Designing a nanobody against 2-keto-4-pentenoate hydratase

An arginine on a loop marks this site on 2-keto-4-pentenoate hydratase from Actinophytocola, a long, charged side chain on a surface that also offers glycine, proline and glutamate. Every structure and every effect on binding described here is computed, not measured.

The target sequence is: MTAARFSPGALVEGPAAASIAFVLGSDVDGGTVWDVLAATRALCPVIVTGDRHVLGSPVPVPPVDLRLLGVVLERGGEVVATAAGAAQGHPAAAVAALGPLRAGEIVVTGPLASVGEVRSGDVLVASVGRLGSVEAAVV

The starting nanobody is: EVQLVESGGGVVQPGGSLRLSCVASRIDISLNWMAWYRQTPGNQRDWLATITNDGRTSYADSVKGRFTVSRDNAKNTVYLQMNSLRPEDTALYYCRDIFRGYWGQGTLVTVSS

Predicted structure:
Amino acid sequence: MTAARFSPGALVEGPAAASIAFVLGSDVDGGTVWDVLAATRALCPVIVTGDRHVLGSPVPVPPVDLRLLGVVLERGGEVVATAAGAAQGHPAAAVAALGPLRAGEIVVTGPLASVGEVRSGDVLVASVGRLGSVEAAVV
Amino acid sequence: EVQLVESGGGVVQPGGSLRLSCVASRIDISLNWMAWYRQTPGNQRDWLATITNDGRTSYADSVKGRFTVSRDNAKNTVYLQMNSLRPEDTALYYCRDIFRGYWGQGTLVTVSS
Repeated sequence: MTAARFSPGALVEGPAAASIAFVLGSDVDGGTVWDVLAATRALCPVIVTGDRHVLGSPVPVPPVDLRLLGVVLERGGEVVATAAGAAQGHPAAAVAALGPLRAGEIVVTGPLASVGEVRSGDVLVASVGRLGSVEAAVV
Repeated sequence: EVQLVESGGGVVQPGGSLRLSCVASRIDISLNWMAWYRQTPGNQRDWLATITNDGRTSYADSVKGRFTVSRDNAKNTVYLQMNSLRPEDTALYYCRDIFRGYWGQGTLVTVSS
């Protein structure tokens, strides 16, 4: 699983995914899932196309196991993919693996629920349990 | 470390053909969906083609009919056959593992007379 630093941009044609973003409130110099969770101020649902991200509203980290969160990707009002937060291991493990991080950075997990193709004009919704949803159109 | 390594790029005249390869190491792509993208300087990566684990394909309109994606799971490899190449196809070409989000390093294709 490959996490990435937040890179904002419009949704584009091709593969799409729902993911989770970690908004860091303190520095992380490597370490464990526990270190990342302790440093995380908020989580967001995310729509990913290409190497670009659209974030939902930040939500304080809920007191639940993030591996058990439901993840749903919709296209045109239809569910096209589902996953659990643990689809590729603990989501915070992907963040920890990225290396040293600073307070204020936003890090997006690798894809959790994916579809192989979206087209211009499609409306995507990524929903993550306890975190809410985010909606955007493909350009 | 997981690696995707593209090869087969080069210089070709308009109307020519190239076949790109993407070899995966330290990950078995037989259960994964794979995609090809390309990028010109100063622009985002453009999606070209997707191939599912069971061989279903889809293409961007700009390359439909000219490019063909295929896979050979025994060799842990994905291919992009590019025919009827145009100067506009000049770009750095990447493969991607959709399920894990890995990108290759890219292989350069230059189409010029």

Residues are numbered sequentially along each chain, not by an antibody scheme. Each variant is made from, and compared with, the best design so far, called the incumbent.

What happens with W33->M, in CDR1, where the tryptophan rests against target V115 and G116? Predicted binding is stronger, and the variant becomes the incumbent. Methionine touches the same residues, so its slimmer, flexible side chain may simply fit them more comfortably.

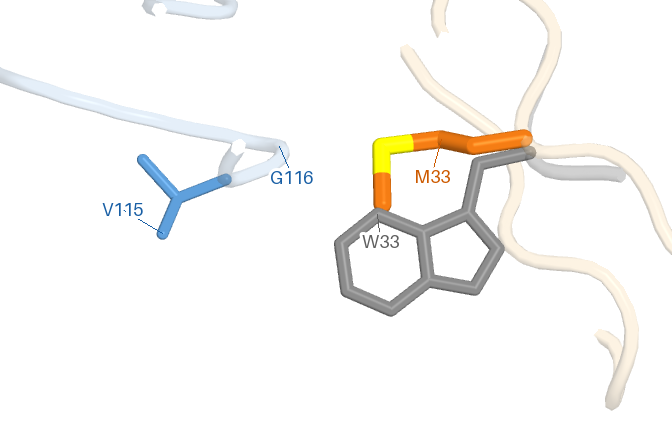
W33->M beside target V115 and G116, with the old side chain in gray, the new one in orange and target residues in blue. Dashes in these pictures mark polar contacts in a single prediction; the description keeps to bonds found in a majority of the models.

How does T50->V fare in CDR2, where the threonine hydrogen-bonds to the backbone of target G116? It is expected to reduce affinity greatly, and T50 stays. No reliable bound arrangement emerges. Valine has nearly the same shape but no hydroxyl, which suggests that the hydrogen bond matters.

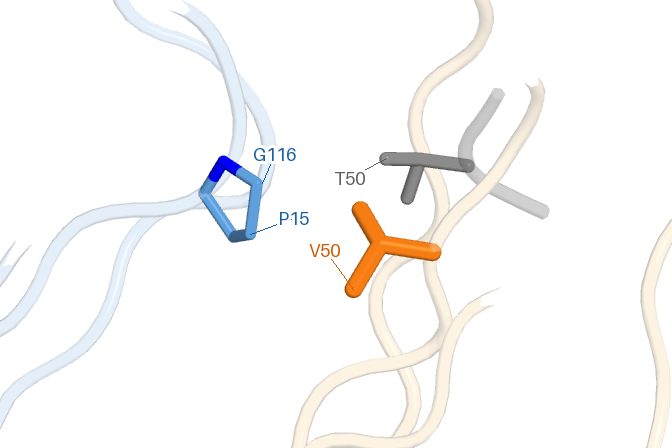
T50->V with target P15 and G116.

What about A35->E, at a framework alanine that only grazes target P15? The variant is a far poorer predicted binder and is dropped. It cannot be placed on the target with confidence, perhaps because there is little room for a larger side chain or little water to solvate its charge.

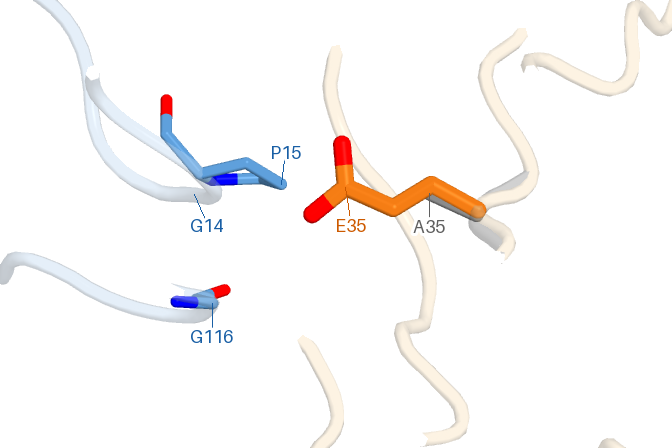
A35->E laid onto the earlier design's pose, near target G14, P15 and G116.

What does T50->Q do, putting an amide in place of the hydroxyl that bonds to target G116? Predicted binding is much weaker, so threonine remains. The complex is again uncertain. Glutamine can form hydrogen bonds but is longer, so together with valine it suggests a need for a polar group at short reach.

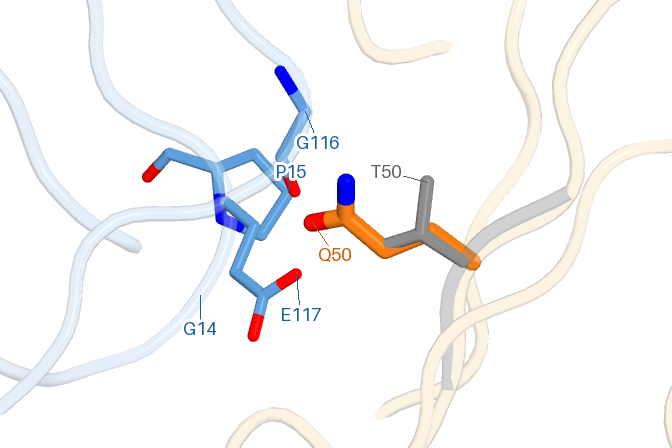
T50->Q laid onto the earlier design's pose, near target G14, P15, G116 and E117.

How much difference does Y102->D make in CDR3, where the tyrosine lies against target T2? Expected affinity is about the same, and the incumbent stands. Aspartate finds no lasting contact. Binder F99 loses its backbone hydrogen bond to target Q88 but meets target P111, and binder W103 gains a hydrogen bond to target D51. These gains and losses may cancel.

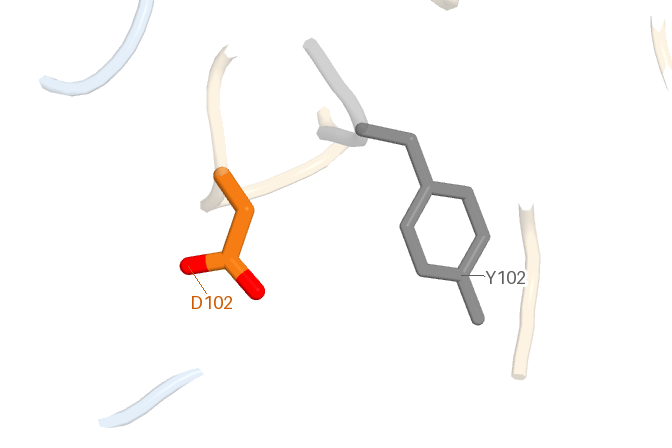
Y102->D, with the old binder laid onto the new pose and no target residue close enough to draw.

What follows from R96->K, at a CDR3 arginine that hydrogen-bonds to the backbone of target G50? The edit is expected to enhance affinity and joins M33 in the incumbent. Lysine keeps both the charge and the bond, so the contacts do not explain the gain, though its smaller tip may be easier to accommodate.

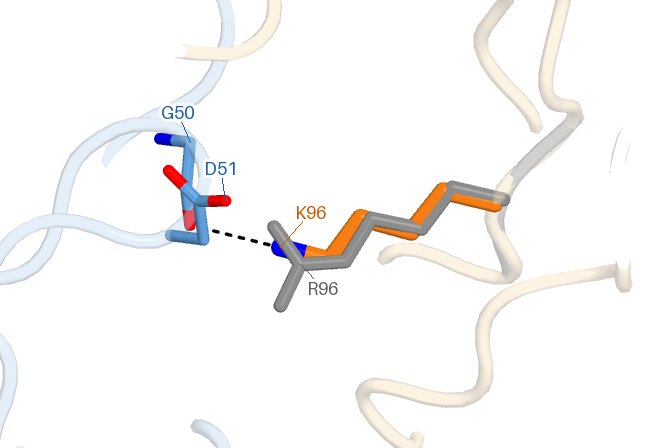
R96->K with target G50 and D51.

How does the interface respond to S58->D, where the CDR2 serine now just brushes target G116 and E117? Predicted binding is far weaker, and the edit is discarded. The model settles on no dependable complex. A likely cause is repulsion between the new carboxylate and target E117.

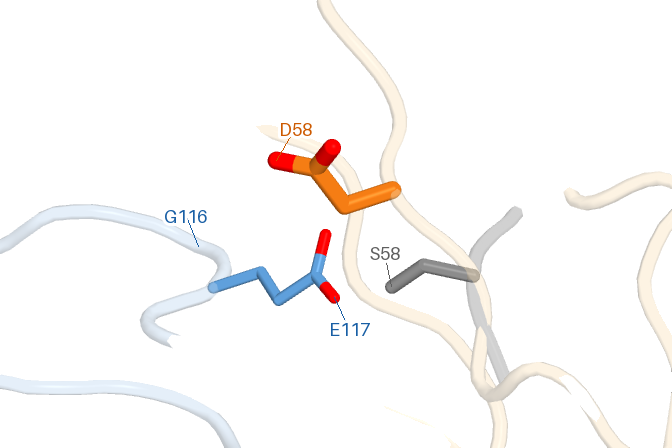
S58->D with target G116 and E117.

What comes of F99->K in CDR3, where phenylalanine leans on target Q88 and hydrogen-bonds to it through the backbone? This is a much poorer predicted binder, so the incumbent holds. Its placement is unclear, and one possibility is that a long, positive side chain is costly to bury here.

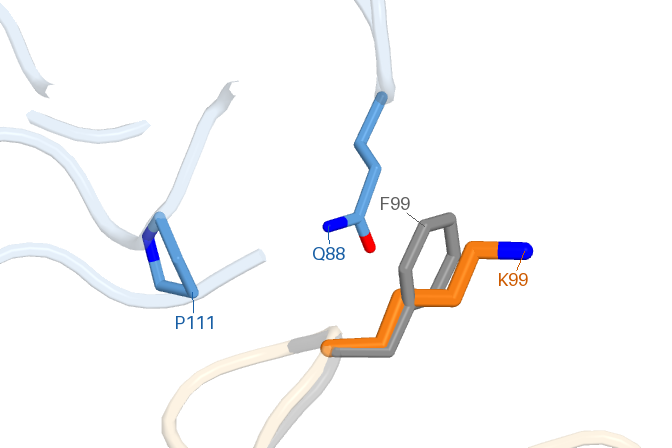
F99->K laid onto the earlier design's pose, near target Q88 and P111.

And F99->S, which replaces the same ring beside target Q88 with a small polar group? Predicted binding is far stronger, and S99 is carried forward with M33 and K96. Serine only skims target Q88, P111 and S114, but binder R100 now hydrogen-bonds to Q88 through both backbone and side chain. A small residue may let its neighbor settle in a way that phenylalanine and lysine do not.

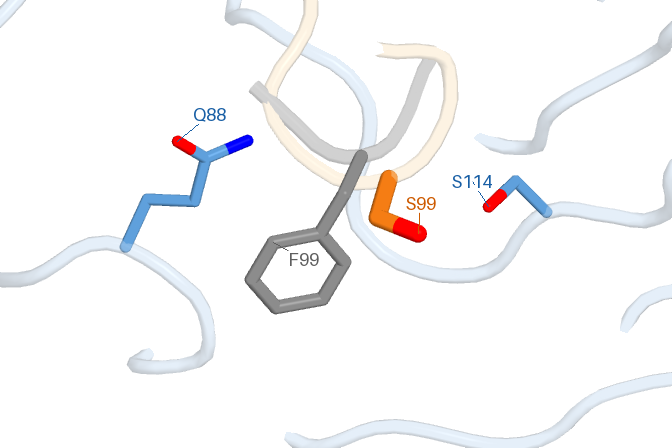
F99->S with target Q88 and S114.

What if R100->E reverses the charge of the arginine making those bonds to target Q88? The edit is expected to reduce affinity and is not kept. Glutamate makes a backbone hydrogen bond to target T2 instead, apparently too little to replace the hold on Q88.

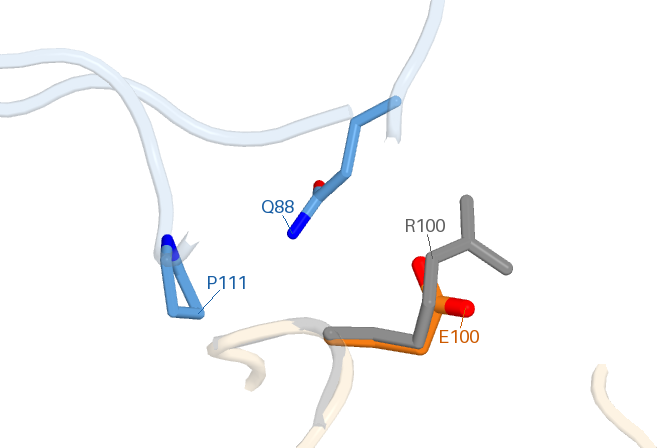
R100->E with target Q88 and P111.

What is the effect of S58->A, with the serine currently resting on target E117? Predicted binding is essentially unchanged, and serine stays. Alanine makes the same contact. The hydroxyl therefore seems dispensable, and the trouble with aspartate probably lies in its added charge or size.

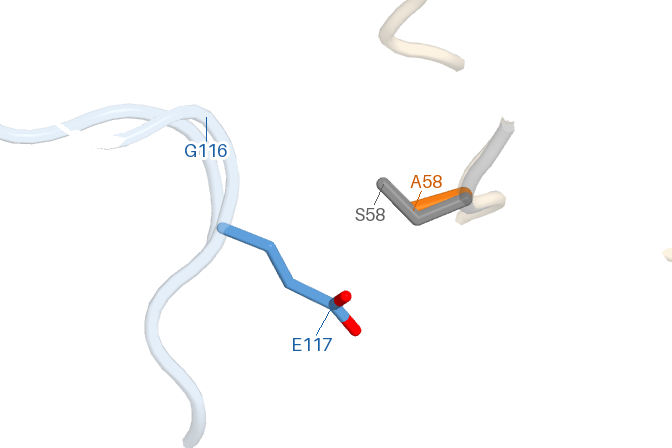
S58->A with target G116 and E117.

How does M33->W turn out, restoring tryptophan where methionine now touches target S114, V115 and G116? The variant is a far poorer predicted binder, and M33 is retained. No convincing complex appears, although the starting design accommodates tryptophan. With K96 and S99 present, the binder may sit in a way that leaves less room for the ring.

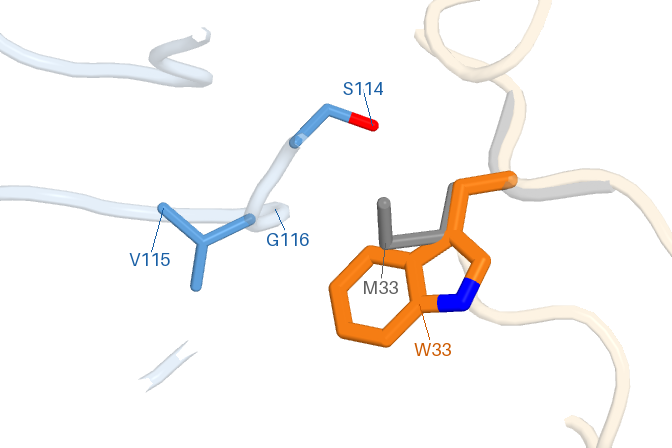
M33->W laid onto the earlier design's pose, near target S114, V115 and G116.

What does Y59->F change, at a CDR2 tyrosine whose backbone hydrogen-bonds to target R119? Expected affinity holds about level, and the incumbent keeps Y59. Phenylalanine preserves the bond, which makes sense for a contact that does not use the side chain.

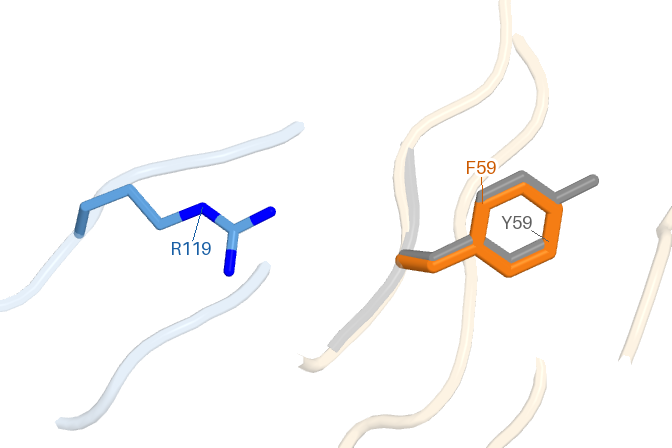
Y59->F with target R119.

Where does G101->L lead, at a CDR3 glycine in faint contact with target T2 and P111? Predicted binding is weaker, so glycine remains. Leucine reaches target T2, A3, A4, G110 and P111, and binder W103 meets and hydrogen-bonds to target D51. However, binder R100 loses its backbone bond to target Q88, suggesting that the added bulk shifts the loop at a cost the new contacts cannot repay.

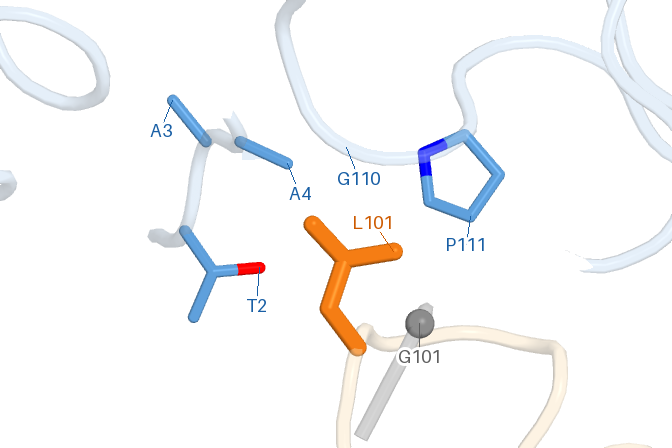
G101->L with target T2, A3, A4, G110 and P111.

How does I98->L compare, swapping the CDR3 isoleucine against target P15 for its isomer? It is expected to reduce affinity and is set aside. Leucine still touches P15 and adds a backbone hydrogen bond to target S114, while binder W47 loses contact with target E13. The different branching may alter how the binder sits.

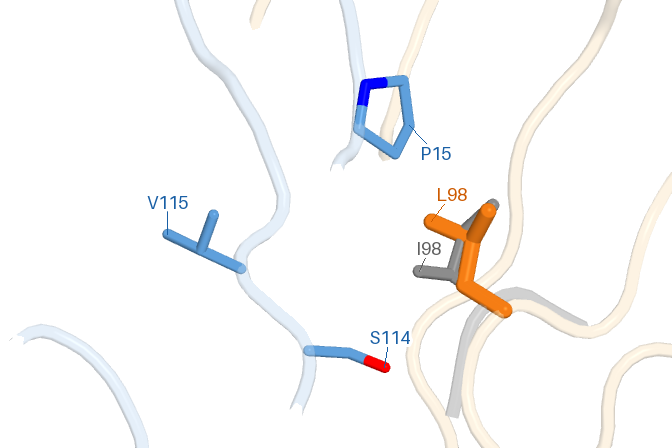
I98->L with target P15, S114 and V115.

The best design overall carries W33->M + R96->K + F99->S. It is a far better predicted binder than the start, and its interface is modelled with confidence.

Its sequence is: EVQLVESGGGVVQPGGSLRLSCVASRIDISLNMMAWYRQTPGNQRDWLATITNDGRTSYADSVKGRFTVSRDNAKNTVYLQMNSLRPEDTALYYCKDISRGYWGQGTLVTVSS

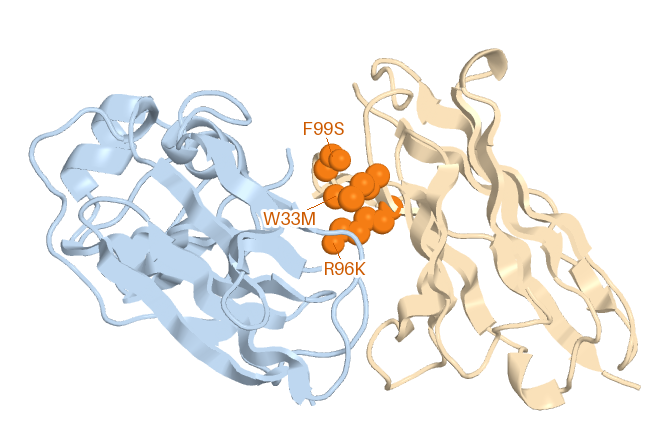
The whole final complex, with the target in pale blue, the binder in pale orange and side chains that differ from the start as orange spheres.

The predictions favor a binder that uses its framework as well as its loops. In the final model, binder W47 covers target E13, G14, P15 and R119, and that arginine also forms a salt bridge with binder D61 and a hydrogen bond with the backbone of binder Y59. Binder R45 pairs with target D51, and binder Q44 lies against target R52. None of these framework positions is tested by an edit.

In the binder's loops, the predictions favor flexible methionine at 33, threonine's short hydroxyl at 50, lysine at 96 and isoleucine at 98. They also favor small residues at 99 and 101, flanking an arginine at 100 that bonds to target Q88. Alanine at 58, phenylalanine at 59 and aspartate at 102 are tolerated. They argue against acidic side chains at binder positions 35, 58 and 100, against losing the hydroxyl at 50, and against extra bulk at 33, 99 or 101, even where it adds contacts.